Designing a minibinder against an ArnR1-like winged helix-turn-helix domain

The target is an ArnR1-like winged helix-turn-helix domain-containing protein from Candidatus Bathyarchaeota.

Target sequence: MGKHRSRLKILANILSVVSANDGAKKTQIMYQAYLSYKLLVQYLKDVTEAGLVTCGSENCYKLTTKGKAFLVKFSEYNKSYAGVNKQLNYVEEQRMMLEKMCPTTEITNVEPAALERNINRRTE

Starting binder sequence: SDEGLSPEQRAAKRARMKAVKAVYYPIMDRLIEKIESSSSGADEDRLEEELQATLAQANAEVDPIRAQ

Folding the sequences together gives this model.
């Protein structure tokens, strides 16, 4: 889940750079999207093969209609993701409050804290 | 961030960032051209490192401006 979301953010960022410049060269995309050259080449391949951009004369990348639609859909996805995260944070706060109300008074050899290794994070 | 900036301040901020990019874009363009025309893996690796260093330098100059 996190790996796929990270990739989608990178793709959307690349397309946003292309959109904002009304076409963009590799240098502009690499610089503004903060990508290494190897990652740039791989992502440009992915978006070109998916039909999200075209590379016209002078090696300038431009959005297709499909690329513009991807950005709209990503914006909707990103807003929904933020909303879900906000609710998860609220639930995590409720869990932490309940745990404080009934703290573990004794630690056993199979205590979840020893198995969890990250008791101070409260990531569930 | 641009929040709280006047239109004139935002334009000045963009102009400063553009000026930095104008120094670095031609350098990076030449490096990419060399990488793509290279037939040696050792030369490609060296050029990619130089490109990454150039990108890092550009970001080091632009990032403080962007954060204002």
């Amino acid at each position: 889940m996190g790996k796929h979301r990270s990739r989608l953010k990178i793709l959307a960022n690349i397309l946003s750079v292309v959109s904002a410049n009304d076409g963009a060269k590799k240098t502009q995309i690499m610089y503004q999207a903060y990508l290494s050259y190897k990652l740039l080449v791989q992502y440009l391949k992915d978006v070109t093969e998916a039909g999200l951009v075209t590379c016209g004369s002078e090696n300038c990348y431009k959005l297709t209609t499909k690329g513009k639609a991807f950005l709209v859909k990503f914006s909707e996805y990103n807003k929904s993701y933020a909303g879900v995260n906000k609710q998860l944070n609220y639930v995590e706060e409720q869990r932490m409050m309940l745990e404080k109300m009934c703290p573990t008074t004794e630690i056993t050899n199979v205590e979840p804290a020893a198995l969890e290794r990250n008791i101070n994070r409260r990531t569930e | 961030s641009d929040e709280g900036l006047s239109p004139e301040q935002r334009a000045a901020k963009r102009a400063r960032m553009k000026a930095v990019k104008a120094v670095y874009y031609p350098i990076m363009d030449r490096l990419i051209e060399k990488i793509e025309s290279s037939s040696s893996g050792a030369d490609e690796d060296r050029l990619e490192e130089e490109l990454q260093a150039t990108l890092a330098q550009a970001n080091a100059e632009v990032d403080p401006i962007r954060a204002q």

All structures and binding effects described here are computed, and none is measured.

The first candidate makes two changes in the binder's first helix, Y25->N and I32->E, and is predicted to bind far better than the start. I32 lay against the target's K26, T27 and Y37. Glutamate still reaches K26 and Y37 and adds a salt bridge to the lysine, a plausible source of the gain. N25 gives up the tyrosine's contacts with the target's Q28 and Q32 but hydrogen bonds to its Y31. With both changes, this becomes the working design.

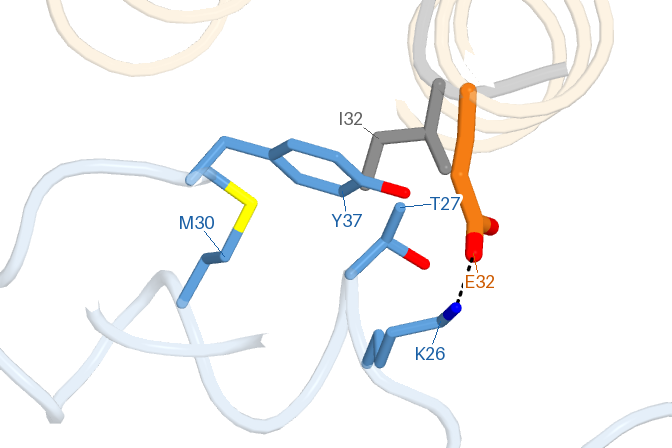
I32->E beside the target's K26, T27, M30 and Y37, with the old side chain gray, the new one orange and target residues blue. Throughout, dashed lines are the polar contacts of just the one model drawn; the text follows the consensus of the predictions, so the two can differ.

With Q52->D and N59->H in the second helix, predicted affinity is higher. Both old side chains only grazed the target. D52 sits against the target's S36 and hydrogen bonds to the backbone of its Y37. H59 bonds to the backbone of the target's Y31 and touches both Y31 and Y34, while the binder's D63 gains a hydrogen bond to that Y34. Either change could be responsible, and both carry forward.

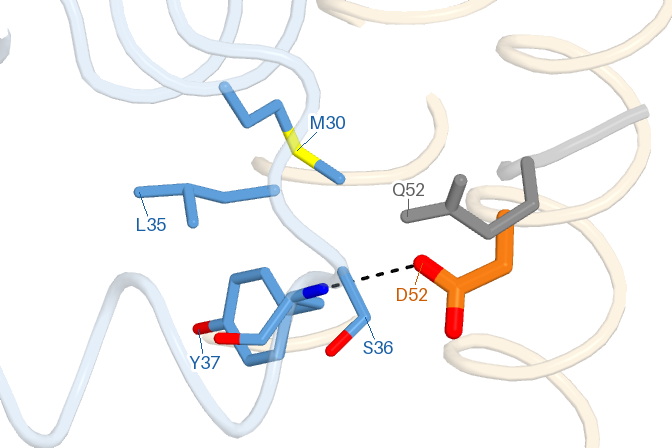
Q52->D with the target's M30, L35, S36 and Y37.

The pair E36->A and D52->E is predicted to bind far worse. Alanine in the first helix cannot keep E36's salt bridge to the target's K26. E52 preserves the aspartate's contacts and also reaches the target's M30, so the missing charge pair is the more visible cost, though the longer acid may also fit less well.

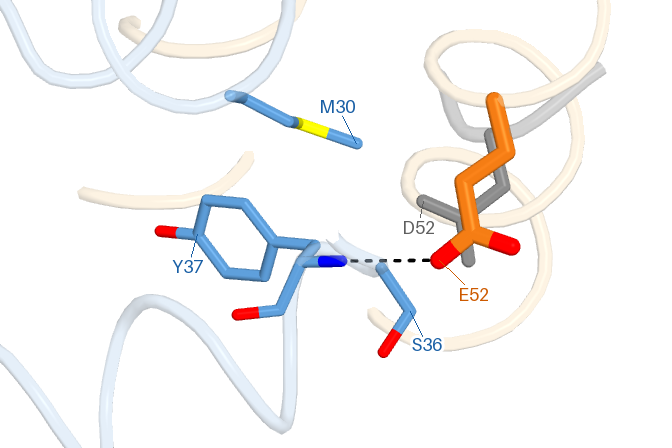
D52->E with the target's M30, S36 and Y37.

On its own, E48->F makes predicted affinity much lower. In the second helix, E48 rested against the target's Y37 and formed a salt bridge with its K38. Phenylalanine meets the target's K26, T27, M30 and Y37 instead, and the binder docks differently. The charge pair may help hold the original orientation.

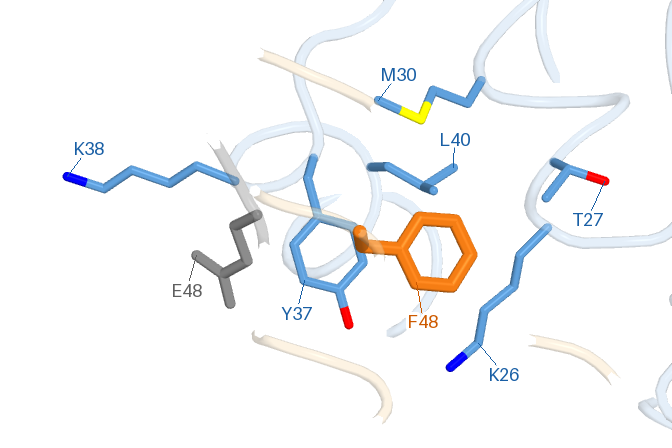
E48->F with the target's K26, T27, M30, Y37, K38 and L40.

Next come H59->V and R66->M, late in the second helix, and the candidate is predicted to bind much worse. Valine still touches the target's Y31 and Y34, but its side chain cannot make histidine's hydrogen bond, and the bond from the binder's D63 disappears too. R66 had only brushed those tyrosines, and methionine makes no lasting contact. The lost hydrogen bonds are the likelier cause.

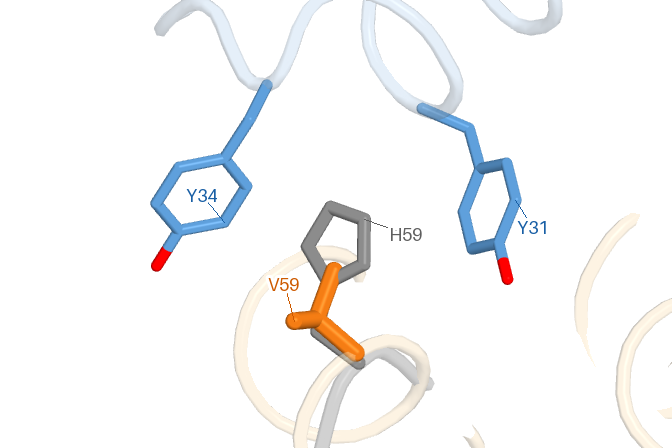
H59->V with the target's Y31 and Y34.

Putting a valine in each helix, I35->V and A58->V, leaves predicted affinity lower. Position 35 still meets the target's Y37, and position 58 its Y31, so the contacts do not explain the drop. One side chain shrinks and the other grows, and either could disturb a close fit.

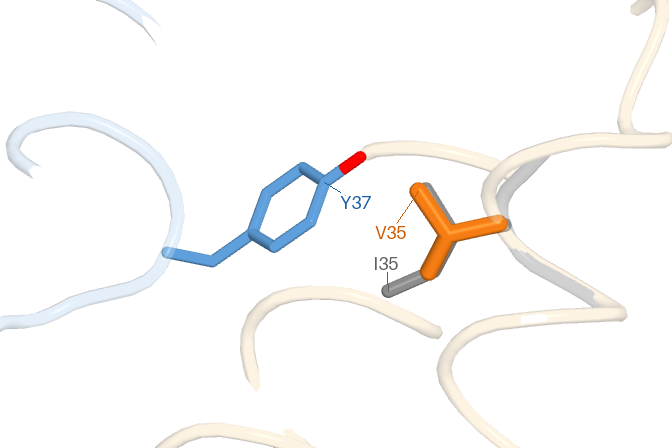
I35->V with the target's Y37.

A candidate carrying L51->Q and L55->R is predicted to bind far worse. These leucines, a turn apart on the second helix, covered the target's M30, Y31 and Y37. The model cannot place the new binder reliably, so its contacts are unknown. Polar and charged side chains probably suit this hydrophobic patch poorly.

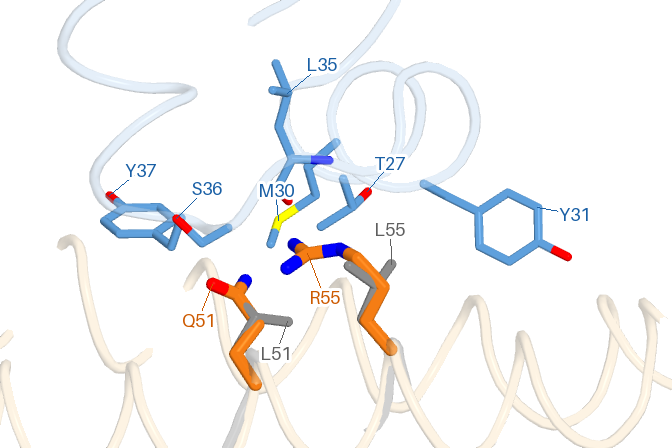
L55->R and L51->Q, laid onto the earlier design's pose, with the target's T27, M30, Y31, L35, S36 and Y37.

Predicted affinity is higher with N25->Y alone, which restores the starting residue. By this point the asparagine has no stable contact. Tyrosine lies against the target's Q28 and Y31 and hydrogen bonds to its Q32, while the binder's V62 gains contact with the same Y31. This becomes the working design. It also suggests that I32->E drove the first candidate's gain, although the surrounding sequence has since changed.

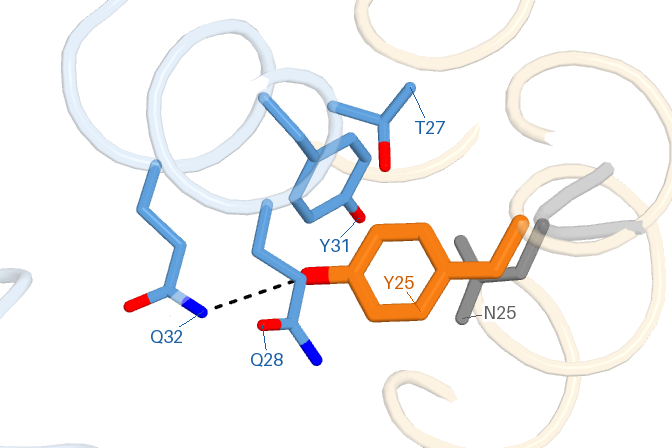
N25->Y with the target's T27, Q28, Y31 and Q32.

Combining E32->L with L55->F gives a candidate predicted to bind worse. Leucine touches the target's K26, T27 and Y37 but cannot form the salt bridge. F55 adds the target's T27 to the old contacts with M30 and Y31, while the binder's M28 loses T27 and its D29 loses a salt bridge to the target's K25. The extra hydrophobic contact apparently does not repay these losses.

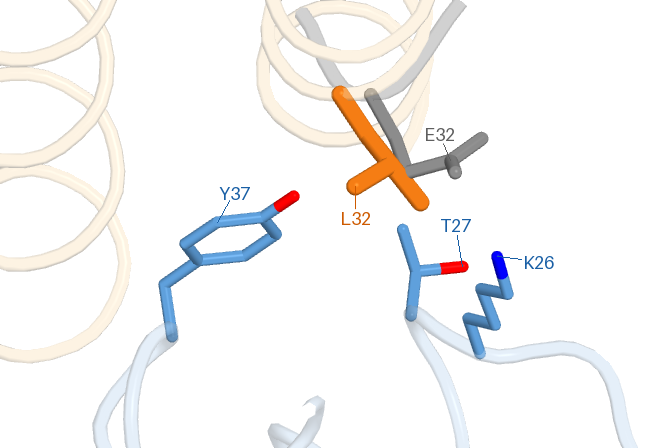
E32->L with the target's K26, T27 and Y37.

For D52->Q with D63->E, predicted affinity is far lower. Glutamine keeps the aspartate's contacts with the target's S36 and Y37 backbone, though it has no charge. At 63, one extra carbon costs the hydrogen bond to the target's Y34 and most of the contact. Side chain length may matter at either site, and the pair cannot separate them.

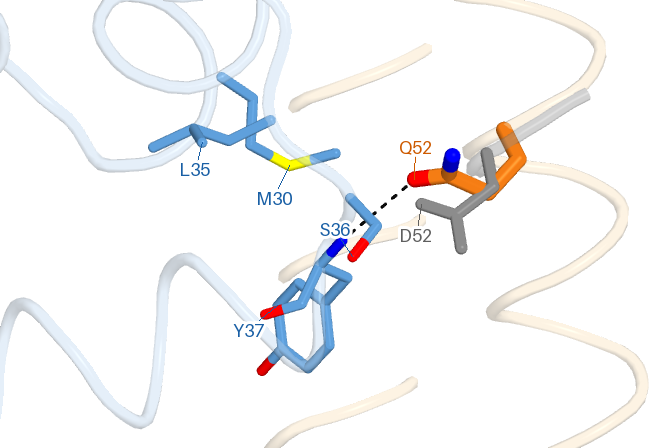
D52->Q with the target's M30, L35, S36 and Y37.

Changing D45->S and L51->M leaves predicted affinity about the same. D45, early in the second helix, only skimmed the target's K38, so little is lost when serine makes no contact. Methionine covers the target's M30 and Y37 as leucine did, suggesting that a similarly sized hydrophobic residue serves here. The working design stays as it is.

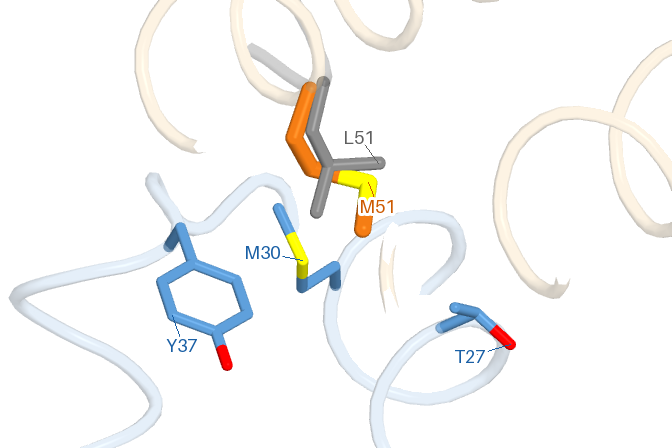
L51->M with the target's T27, M30 and Y37.

With A58->W and D63->M, the binder is predicted to bind far worse. Tryptophan still meets the target's Y31, but the neighboring binder residue H59 loses its backbone hydrogen bond, perhaps through crowding. Methionine gives up D63's bond and contact with the target's Y34. Both polar links at this end of the helix are gone.

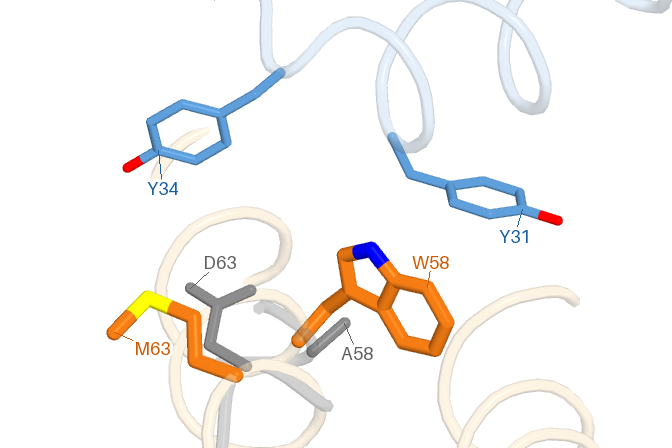
A58->W and D63->M with the target's Y31 and Y34.

The single change D29->P results in lower predicted affinity. D29 formed a salt bridge with the target's K25 and a hydrogen bond with its T27, and proline keeps only a faint touch on T27. Proline also tends to distort helices, which may explain why the binder's K21 and Y25, on the same helix, lose contacts.

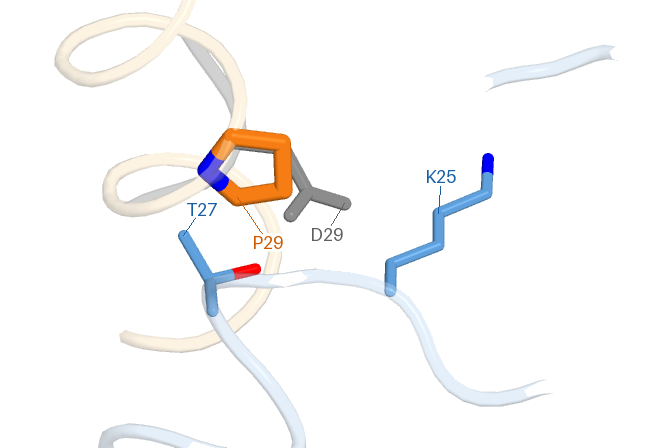
D29->P with the target's K25 and T27.

Y25->P together with E48->L is predicted to bind much worse. No trustworthy docked structure emerges, so only the old contacts can guide the explanation. The pair replaces the tyrosine facing the target's Q28, Y31 and Q32 with a helix breaker, and removes the acid paired with the target's K38. Either could unsettle the complex.

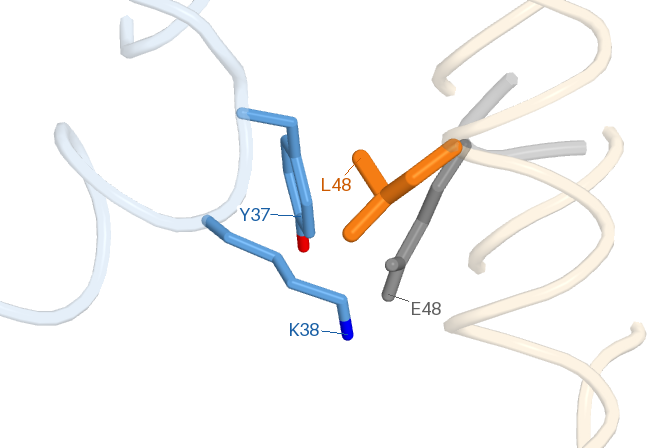
E48->L, laid onto the earlier design's pose, with the target's Y37 and K38.

Predicted affinity is essentially unchanged by Y25->E and D45->N. N45 skims the target's K38 as aspartate did. E25 loses the tyrosine's contacts and only brushes the target's K25 and Q28, so the contacts do not explain the even result. A favorable charge near that lysine might compensate. The working design keeps Y25 and D45.

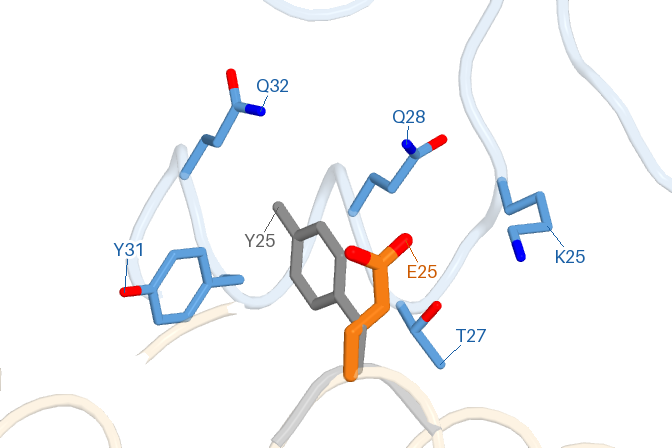
Y25->E with the target's K25, T27, Q28, Y31 and Q32.

The candidate with Y25->K and E32->I is predicted to bind worse. The new lysine hardly reaches the target's T27, and isoleucine touches its K26 and T27 without a salt bridge. The binder's D29 also loses its bridge to the target's K25. Both changes make the first helix less negative, which probably suits those target lysines poorly.

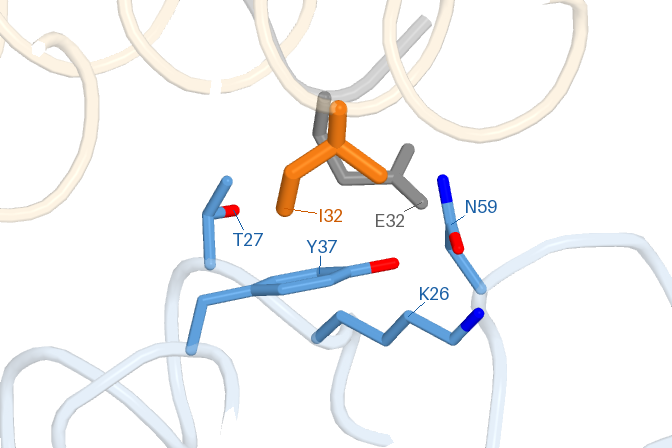
E32->I with the target's K26, T27, Y37 and N59.

After M28->E and I35->V, both in the first helix, predicted affinity is far lower. The new residues keep the same target partners, T27 and Y37 respectively, but the binder's Y25 loses contact with the target's Q28 and Y31. Position 28 may be too enclosed for a charge. However, I35->V also appeared in an earlier candidate with lower predicted affinity, so it may share the blame.

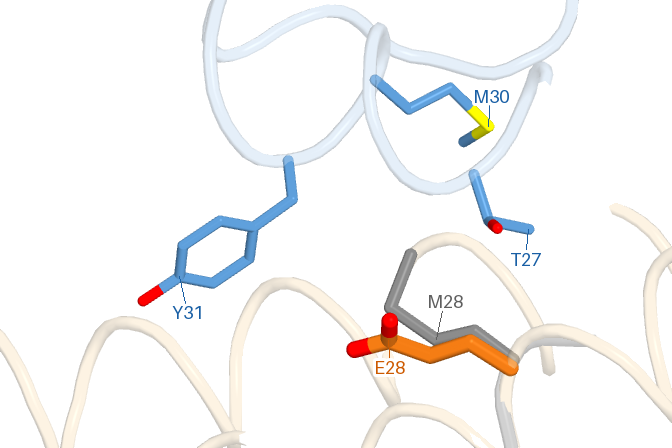
M28->E with the target's T27, M30 and Y31.

Pairing V20->I with L51->A yields a binder predicted to bind worse. Position 20, in the first helix, goes from grazing the target's Y31 to no steady contact. Alanine at 51 loses the target's Y37 and scarcely reaches its M30, probably leaving a gap that leucine or methionine fills.

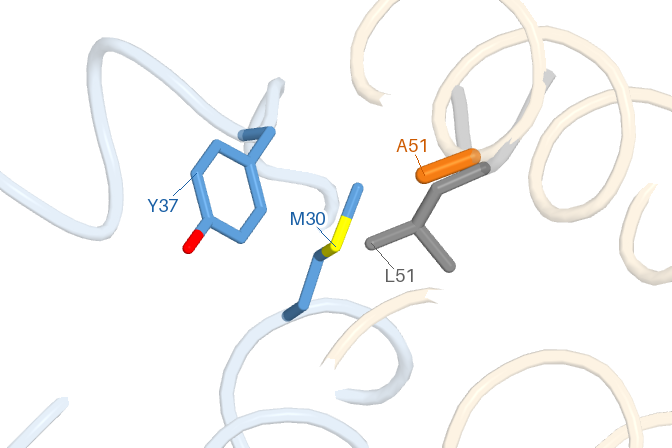
L51->A with the target's M30 and Y37.

The best design overall is the one reached with N25->Y. It differs from the start by I32->E, Q52->D and N59->H, has a confidently modelled interface, and is predicted to bind far better.

Final binder sequence: SDEGLSPEQRAAKRARMKAVKAVYYPIMDRLEEKIESSSSGADEDRLEEELDATLAQAHAEVDPIRAQ

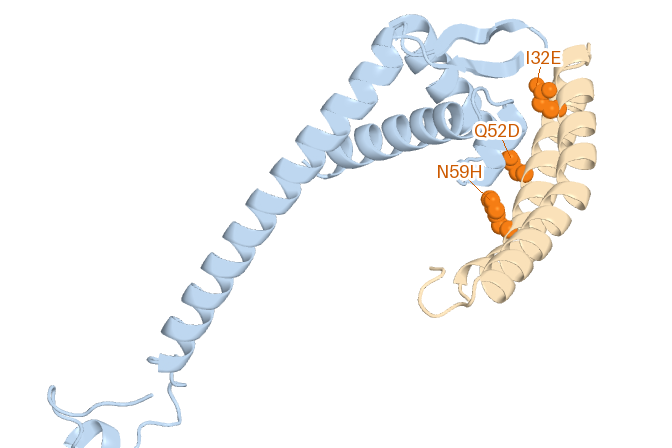
The whole final complex, with the target pale blue, the binder pale orange and the side chains that differ from the start as orange spheres.

Against this target, the predictions favor a hydrophobic center bordered by acids. The binder's L51 and L55 cover the target's M30, Y31 and Y37, with methionine apparently acceptable at 51. The binder's M28, I35 and A58 are best left as they are, though each was changed only as part of a pair. Among the binder's acids, D29 pairs with the target's K25, E32 and E36 with its K26, and E48 with its K38.

The predictions also favor hydrogen bonds of the right reach: from the binder's D52 to the target's Y37 backbone, from H59 to the target's Y31 backbone, and from D63 to the target's Y34. Binder position 25 does better with tyrosine than asparagine but seems to tolerate glutamate, and position 45 looks permissive. They disfavor prolines in the first helix, hydrophobic replacements for the acids that pair with lysines, longer side chains at 52 and 63, added bulk at 58, and small or polar residues in place of the central leucines.